The target is a glutaredoxin family protein from Trinickia.

Target sequence: MDASRAPRLTLYGRAWCHLCDDMRAELEPLLAEFGAQVTLVDVDTDPVLEALYNELVPVLVCEGVELCHYRLDAARVRAALAIRAARI

Starting nanobody, numbered sequentially along the chain rather than by an antibody scheme: QVQLQESGGGLVQAGGSLRLSCAGSGRTLSDYIMAWFRQAPGKEREFVSSISWDGGRTVYRDSVKGRFTIARDNAANAVYLQMNSLKPEDTAVYYCAAYHAAEKRSYWGQGTQVTVSS

The predicted pose of the binder on its target:
Amino acid sequence: MDASRAPRLTLYGRAWCHLCDDMRAELEPLLAEFGAQVTLVDVDTDPVLEALYNELVPVLVCEGVELCHYRLDAARVRAALAIRAARI
Amino acid sequence: QVQLQESGGGLVQAGGSLRLSCAGSGRTLSDYIMAWFRQAPGKEREFVSSISWDGGRTVYRDSVKGRFTIARDNAANAVYLQMNSLKPEDTAVYYCAAYHAAEKRSYWGQGTQVTVSS
């Protein structure tokens, strides 16, 4: 399986963040369903990233498009993953 | 690596306007979160404005809200900061910055001086 073609998500969050932990946990079954991966990024590691997302974490992004923040929007995430899975 | 070059700074009287440009080379800026920071002599560098990859989310420091507008033109590989109603406290070197998610790092330009006289 070519991992470079699997749907890729990025979850912007920070340490000691219960909403971030909740979103990660809720995201796992969707990742498994679509064979997708998520990269976790701590917004406090970069001043440009912090400037954009500081008060919004957790933020879930797919290929530069924000899908949801604070809480998982499972329908929107599923739709985005389904579109990517159907792409040739 | 992306290279960033700011331009458009200069001397302007209070109440005036300037438009800063940040040109990218080496990489397309569409892959980056873009931001403007500024630093006045003897002060720490401070955030001014940021814009997401597609332009869908913009953030402004409170003191510039309503006066400054960030915009990106991915076809021109550039980011702009329109600065209106300028005040002497806006005097600083303005830096363009770009964050790349896959590399997990930021790149910075060398800055352009903005001086607002009263």

Every structure and outcome here is a computed prediction, and nothing has been measured.

Problem: The binder's Asp54, in the CDR2 loop, has no steady contact with the target. What does Asp54→Ser do?

Solution: The modelled interface is essentially unchanged, and the starting design remains the baseline. Serine only grazes the target's Gly64, so in this pose little seems to depend on the side chain.

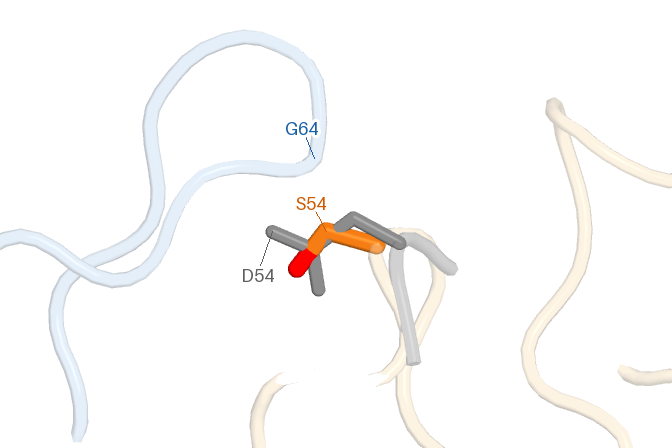
Asp54→Ser beside the target's Gly64, with the old side chain gray, the new one orange and target residues blue. Dashes in these pictures mark polar contacts in a single prediction; the text counts only contacts that most of the models share.

Problem: In CDR2, Arg57 lies against the target's Leu56 and forms a salt bridge with its Glu66, while Val59 touches target Leu52. In CDR3, Tyr99 rests on target Asp46, Val48 and Leu49. How does Arg57→Val/Val59→Phe/Tyr99→Arg fare?

Solution: The calculation strongly disfavors it and finds no reliable pose. Removing a salt bridge, enlarging a packed side chain and putting a charge beside hydrophobic residues could each hurt, but their effects cannot be separated.

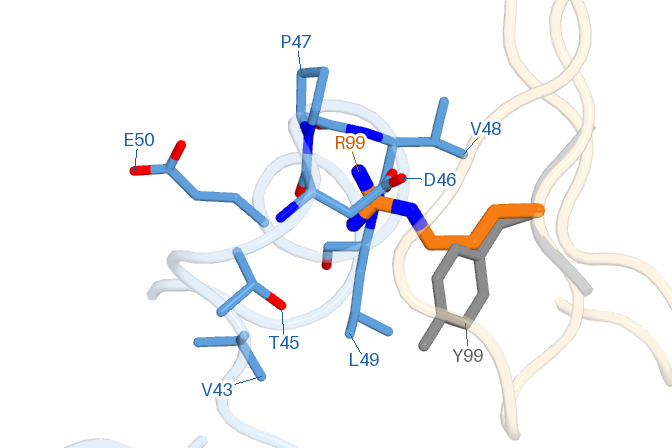
Tyr99→Arg, superimposed on the baseline's pose, near target Asp46, Val48 and Leu49.

Problem: Ser52 of the binder's CDR2 sits against the target's Leu52. What follows from Ser52→Trp/Arg57→Ser/Tyr99→His, which also alters the salt-bridging arginine and the ring on target Val48 and Leu49?

Solution: The modelled interface deteriorates sharply, again with no trustworthy pose. Tryptophan may be too large for a serine's space, though the other two mutations are equally suspect.

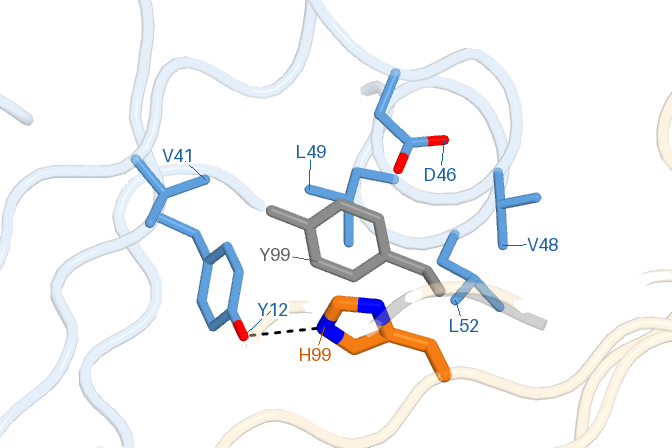
Tyr99→His among target Asp46, Val48, Leu49 and Leu52.

Problem: The binder's Trp53, in CDR2, lays its ring against target Tyr12, Val61 and Gly64. What happens with Trp53→Gln?

Solution: The modelled interface improves greatly, and this becomes the baseline. Glutamine keeps the Gly64 contact and hydrogen-bonds to Tyr12. Elsewhere, the binder's Ile33 now reaches target Tyr12 and Tyr53, and its Tyr99 reaches target Val41. A slimmer, polar side chain probably lets the neighboring loops settle closer.

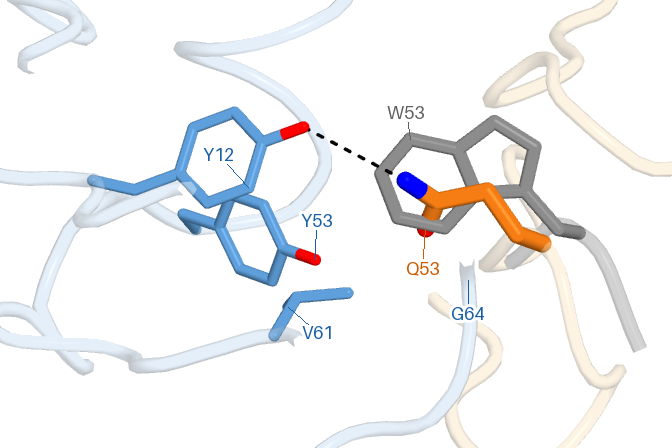
Trp53→Gln with target Tyr12, Tyr53, Val61 and Gly64.

Problem: The binder's Arg57 now runs along target Leu52, Tyr53 and Leu56 while pairing with Glu66. Methionine is also long, but uncharged. How does Arg57→Met compare?

Solution: It is heavily disfavored by the calculation. Methionine still touches Tyr53 and Leu56, but the salt bridge and Leu52 contact disappear, and the binder's Tyr99 leaves target Val41. Hydrophobic packing alone apparently cannot replace arginine's charged tip.

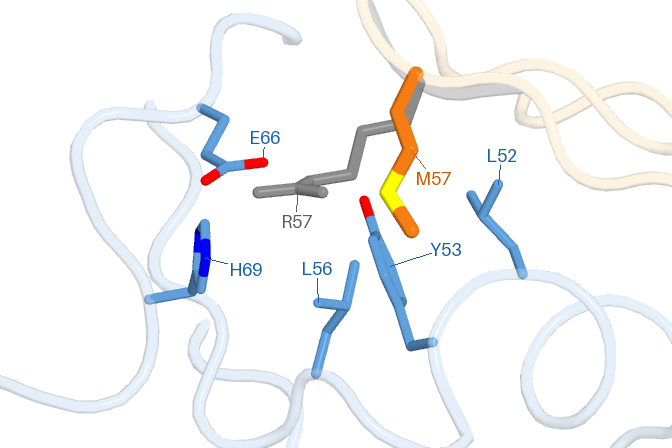
Arg57→Met with target Leu52, Tyr53, Leu56 and Glu66.

Problem: Thr28, in the binder's CDR1, makes no consistent contact with the target. What is the effect of Thr28→Ser?

Solution: The modelled interface holds about level, and the baseline stays. Serine is no more engaged than threonine, so the missing methyl group probably goes unnoticed.

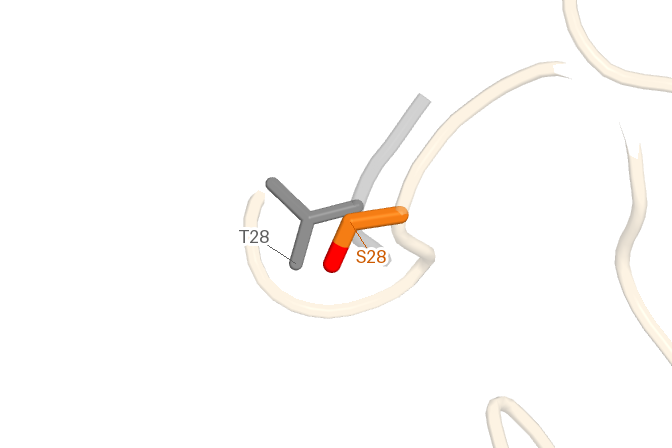
Thr28→Ser, with no target residue near enough to draw.

Problem: The binder's Val59 leans on Leu52 in a target helix. What does one more carbon, through Val59→Ile, bring?

Solution: The modelled interface deteriorates. Isoleucine touches the same leucine and gains no new partner. The contacts do not explain the loss, though the space may simply suit valine.

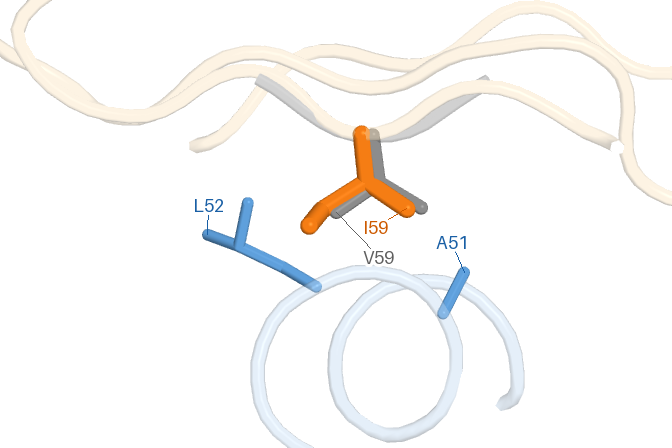
Val59→Ile next to target Ala51 and Leu52.

Problem: In the baseline, the binder's Ser52 brushes target Leu52, and Arg57 holds its salt bridge. Asp54 now lies against target Gly64 and Val65, with a backbone-to-backbone hydrogen bond to Gly64. What comes of Ser52→Arg/Asp54→Leu/Arg57→His?

Solution: The calculation disfavors it by a wide margin and cannot place the binder with confidence. Histidine is short and mostly neutral, so it is unlikely to preserve the pairing with target Glu66, but either accompanying mutation could also disrupt CDR2.

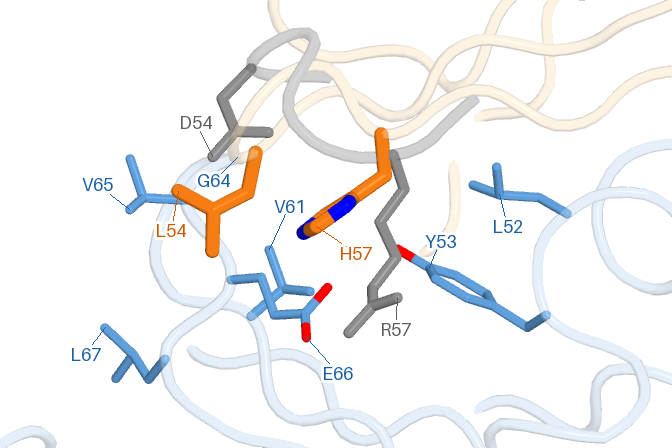
Arg57→His and Asp54→Leu, superimposed on the baseline's pose, near target Leu52, Gly64, Val65 and Glu66.

Problem: In CDR3, Tyr99 covers target Val41, Asp46, Val48 and Leu49. Lys104 hydrogen-bonds to the backbone of target Leu40, and Arg105 skims target Asp46. How does Tyr99→Arg/Lys104→Glu/Arg105→Asn turn out?

Solution: A large deterioration of the modelled interface follows. Arg99 forms a salt bridge with Asp46 but misses Val41, Glu104 has no steady partner, and Asn105 still only skims Asp46. The binder's Ile33 also loses target Tyr12. The new charge pair evidently fails to offset the losses, whichever mutation causes them.

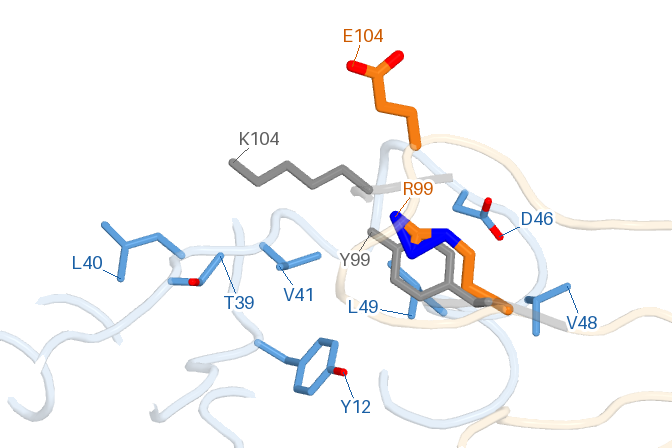
Tyr99→Arg and Lys104→Glu with target Leu40, Val41, Asp46, Val48 and Leu49.

Problem: Ile33, in CDR1, nestles among target Tyr12, Val48, Leu52 and Tyr53. The binder's Gln53 bonds to Tyr12 and touches Gly64, and its Tyr99 covers the patch around target Leu49. What about Ile33→Thr/Gln53→Arg/Tyr99→Phe?

Solution: This combination is strongly disfavored by the calculation. Thr33 retains only Val48, and Arg53 keeps Gly64 without the hydrogen bond, whereas Phe99 preserves the tyrosine's contacts. That points toward positions 33 and 53, without isolating either.

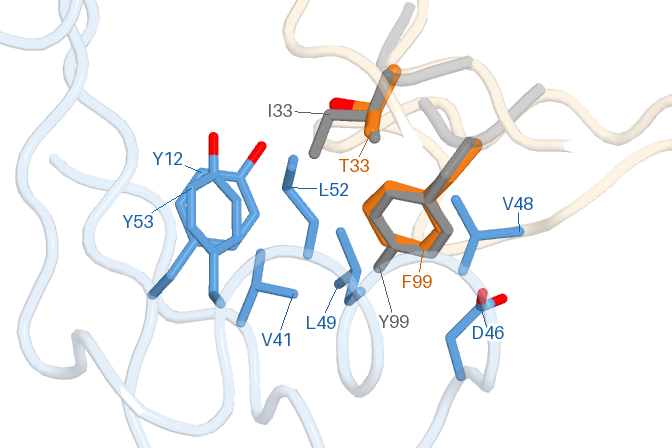
Tyr99→Phe and Ile33→Thr with target Tyr12, Val41, Val48, Leu49, Leu52 and Tyr53.

Problem: Neither Thr28 nor the CDR3 residue His100 steadily touches the target, while Tyr99 sits on its Val41, Asp46, Val48 and Leu49. What does Thr28→Ser/Tyr99→Phe/His100→Ser do?

Solution: The modelled interface improves, and all three mutations enter the baseline. Phe99 has the same partners, and neither serine engages the target. The binder's Asp54 gains a hydrogen bond to the backbone of target Glu66, and its Lys104 now meets target Val41. Since Thr28→Ser is neutral alone, the benefit probably comes from CDR3, through the lost hydroxyl, the smaller residue at 100, or both.

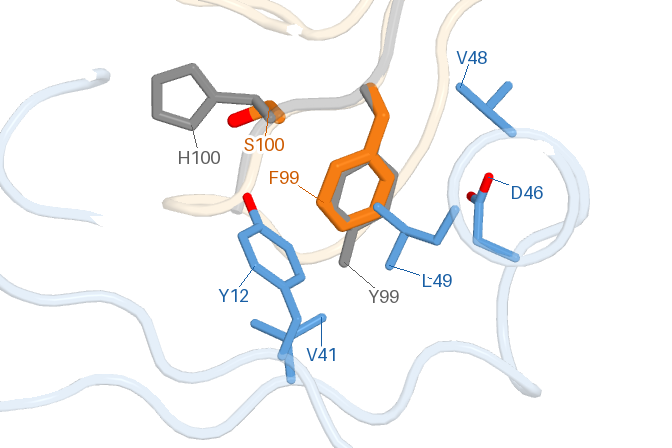
Tyr99→Phe and His100→Ser with target Val41, Asp46, Val48 and Leu49.

Problem: The binder's Ser50, in CDR2, is a small polar residue resting on target Leu52. How does the calculation treat Ser50→Val?

Solution: It favors the mutation, which joins the baseline. Valine touches target Ala51 as well as Leu52. A compact hydrophobic group likely matches this nonpolar helix face better than a hydroxyl does.

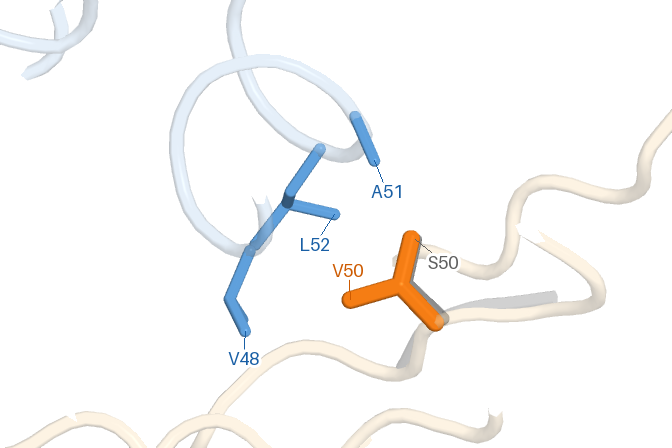
Ser50→Val facing target Val48, Ala51 and Leu52.

Problem: Ser106, in CDR3, hydrogen-bonds to target Asp46 through both backbone and side chain. What results from Ser106→Tyr?

Solution: The modelled interface deteriorates. Tyrosine bonds to Asp46 and presses on it and on target Val48, but the backbone bond is gone. The binder's Val50 and Val59 gain target Val48 and Ala51 respectively, while its Ile33 and Ala35 lose Val48, and Ile33 loses target Tyr53 too. The ring seems to shift the helix out of its earlier seat.

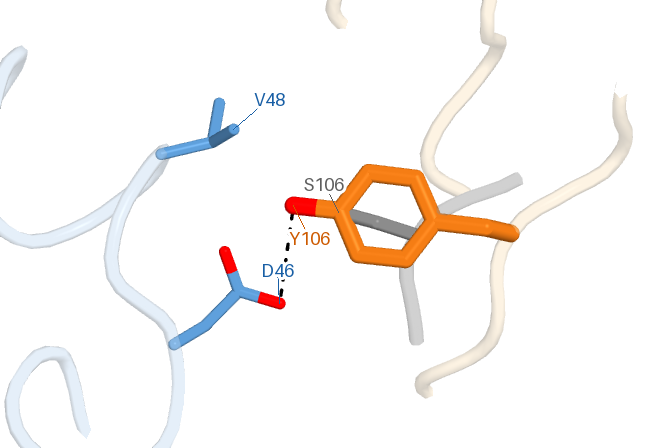
Ser106→Tyr against target Asp46 and Val48.

Problem: The binder's Arg57 currently touches target Leu56 and pairs with Glu66. What happens with Arg57→Lys, which keeps the positive charge?

Solution: Lysine is disfavored by the calculation. It lies on target Leu52 and forms no salt bridge. The binder's Asp54 also loses its hydrogen bonds to target Gly64 and Glu66, and Ile33 loses target Tyr53. Arginine's reach and broad guanidinium group probably matter along with its charge.

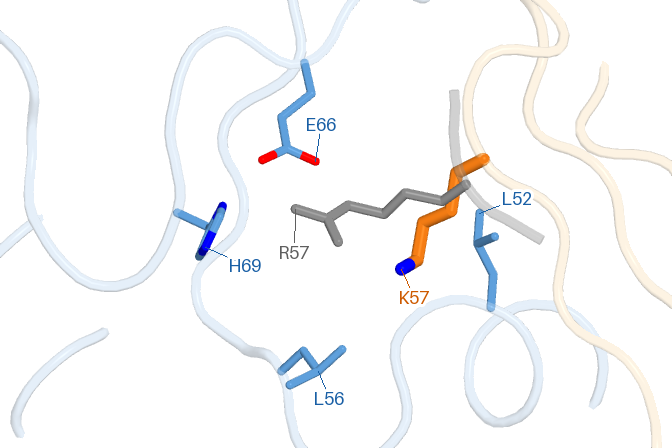
Arg57→Lys with target Leu52, Leu56 and Glu66.

Problem: The binder's Ser52 touches target Leu52, and its Gln53 now contacts only target Gly64. Its Asp54 lies on target Val65 and bonds to the backbone at Gly64 and Glu66. How does Ser52→Phe/Gln53→Tyr/Asp54→Ile perform?

Solution: The modelled interface deteriorates severely. Phe52 reaches the target's Leu52 and Val59, and the new tyrosine bonds to target Tyr12 while touching Val61 and Gly64. Ile54, however, merely grazes Gly64, and the binder's Ile33, Arg57 and Lys104 lose target Tyr53, Leu56 and Val41 respectively. The added bulk may buy local contacts at the expense of the overall fit.

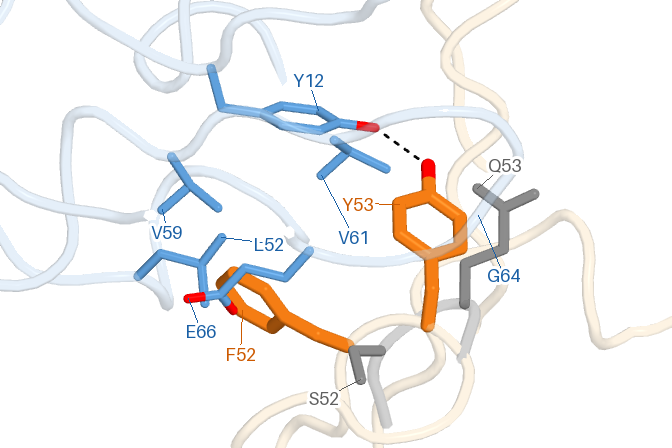
Ser52→Phe and Gln53→Tyr with target Tyr12, Leu52, Val59, Val61 and Gly64.

Problem: With the binder's Gln53 resting on target Gly64, what does a small polar ring do in Gln53→His?

Solution: The calculation disfavors it. Histidine keeps the Gly64 contact, but the neighboring Asp54 loses its hold on target Gly64, Val65 and Glu66. As with tryptophan, a rigid ring here may keep CDR2 from lying against that stretch of backbone.

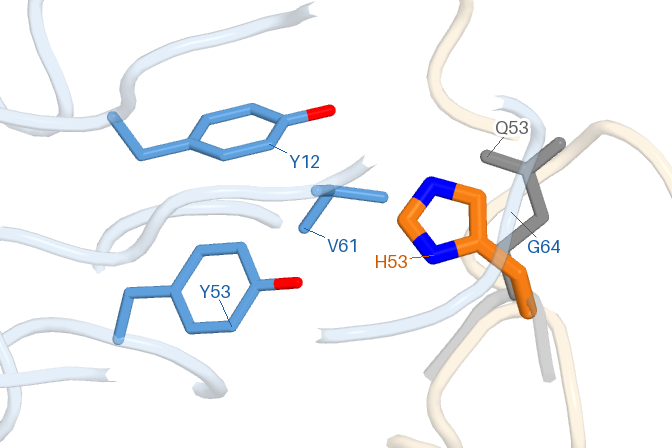
Gln53→His with target Tyr12, Tyr53, Val61 and Gly64.

Problem: The binder's Arg57 contacts both hydrophobic Leu56 and acidic Glu66 on the target. What is the result of Arg57→Leu?

Solution: The modelled interface deteriorates, so the baseline stands. Leucine settles on target Leu52 and Tyr53 instead, and the binder's Asp54 loses its bond to the Glu66 backbone. As with methionine and lysine, the missing salt bridge is the likely cost.

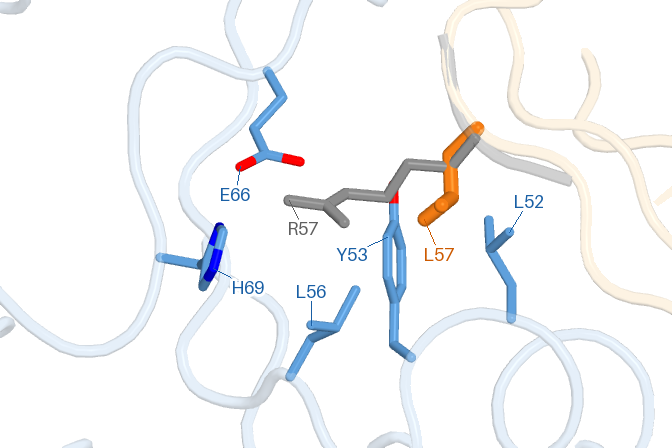
Arg57→Leu with target Leu52, Tyr53, Leu56 and Glu66.

The best design overall carries Thr28→Ser/Ser50→Val/Trp53→Gln/Tyr99→Phe/His100→Ser. Its interface is confidently modelled, and the calculation favors it far above the start.

Its sequence: QVQLQESGGGLVQAGGSLRLSCAGSGRSLSDYIMAWFRQAPGKEREFVSVISQDGGRTVYRDSVKGRFTIARDNAANAVYLQMNSLKPEDTAVYYCAAFSAAEKRSYWGQGTQVTVSS

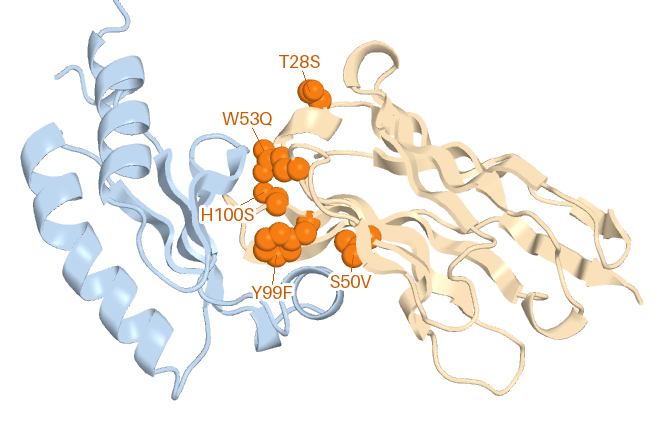
The whole final complex, with the target pale blue, the binder pale orange and the mutated side chains as orange spheres.

What does this target want from a binder? The predictions favor close hydrophobic cover for its helix around Val48, Ala51 and Leu52. The binder supplies this with Ile33, Ala35, Val50 and Val59, the framework residues Phe37 and Phe47, and an uncharged aromatic ring at 99.

Around that core, they favor specific polar contacts. The binder's Arg57 pairs with target Glu66, Gln53 appears to let Asp54 meet the backbone at target Gly64 and Glu66, and Ser106 bonds to target Asp46. Lys104 reaches the backbone of target Leu40, although it is never tested alone.

The predictions argue against replacing Arg57, even with lysine, and against rings at binder position 53 or extra bulk at 59 and 106. Large residues at 52, threonine at 33 and arginine at 99 are also suspect, but appear only in combinations. Throughout, a new contact counts for little when it disturbs the contacts around it.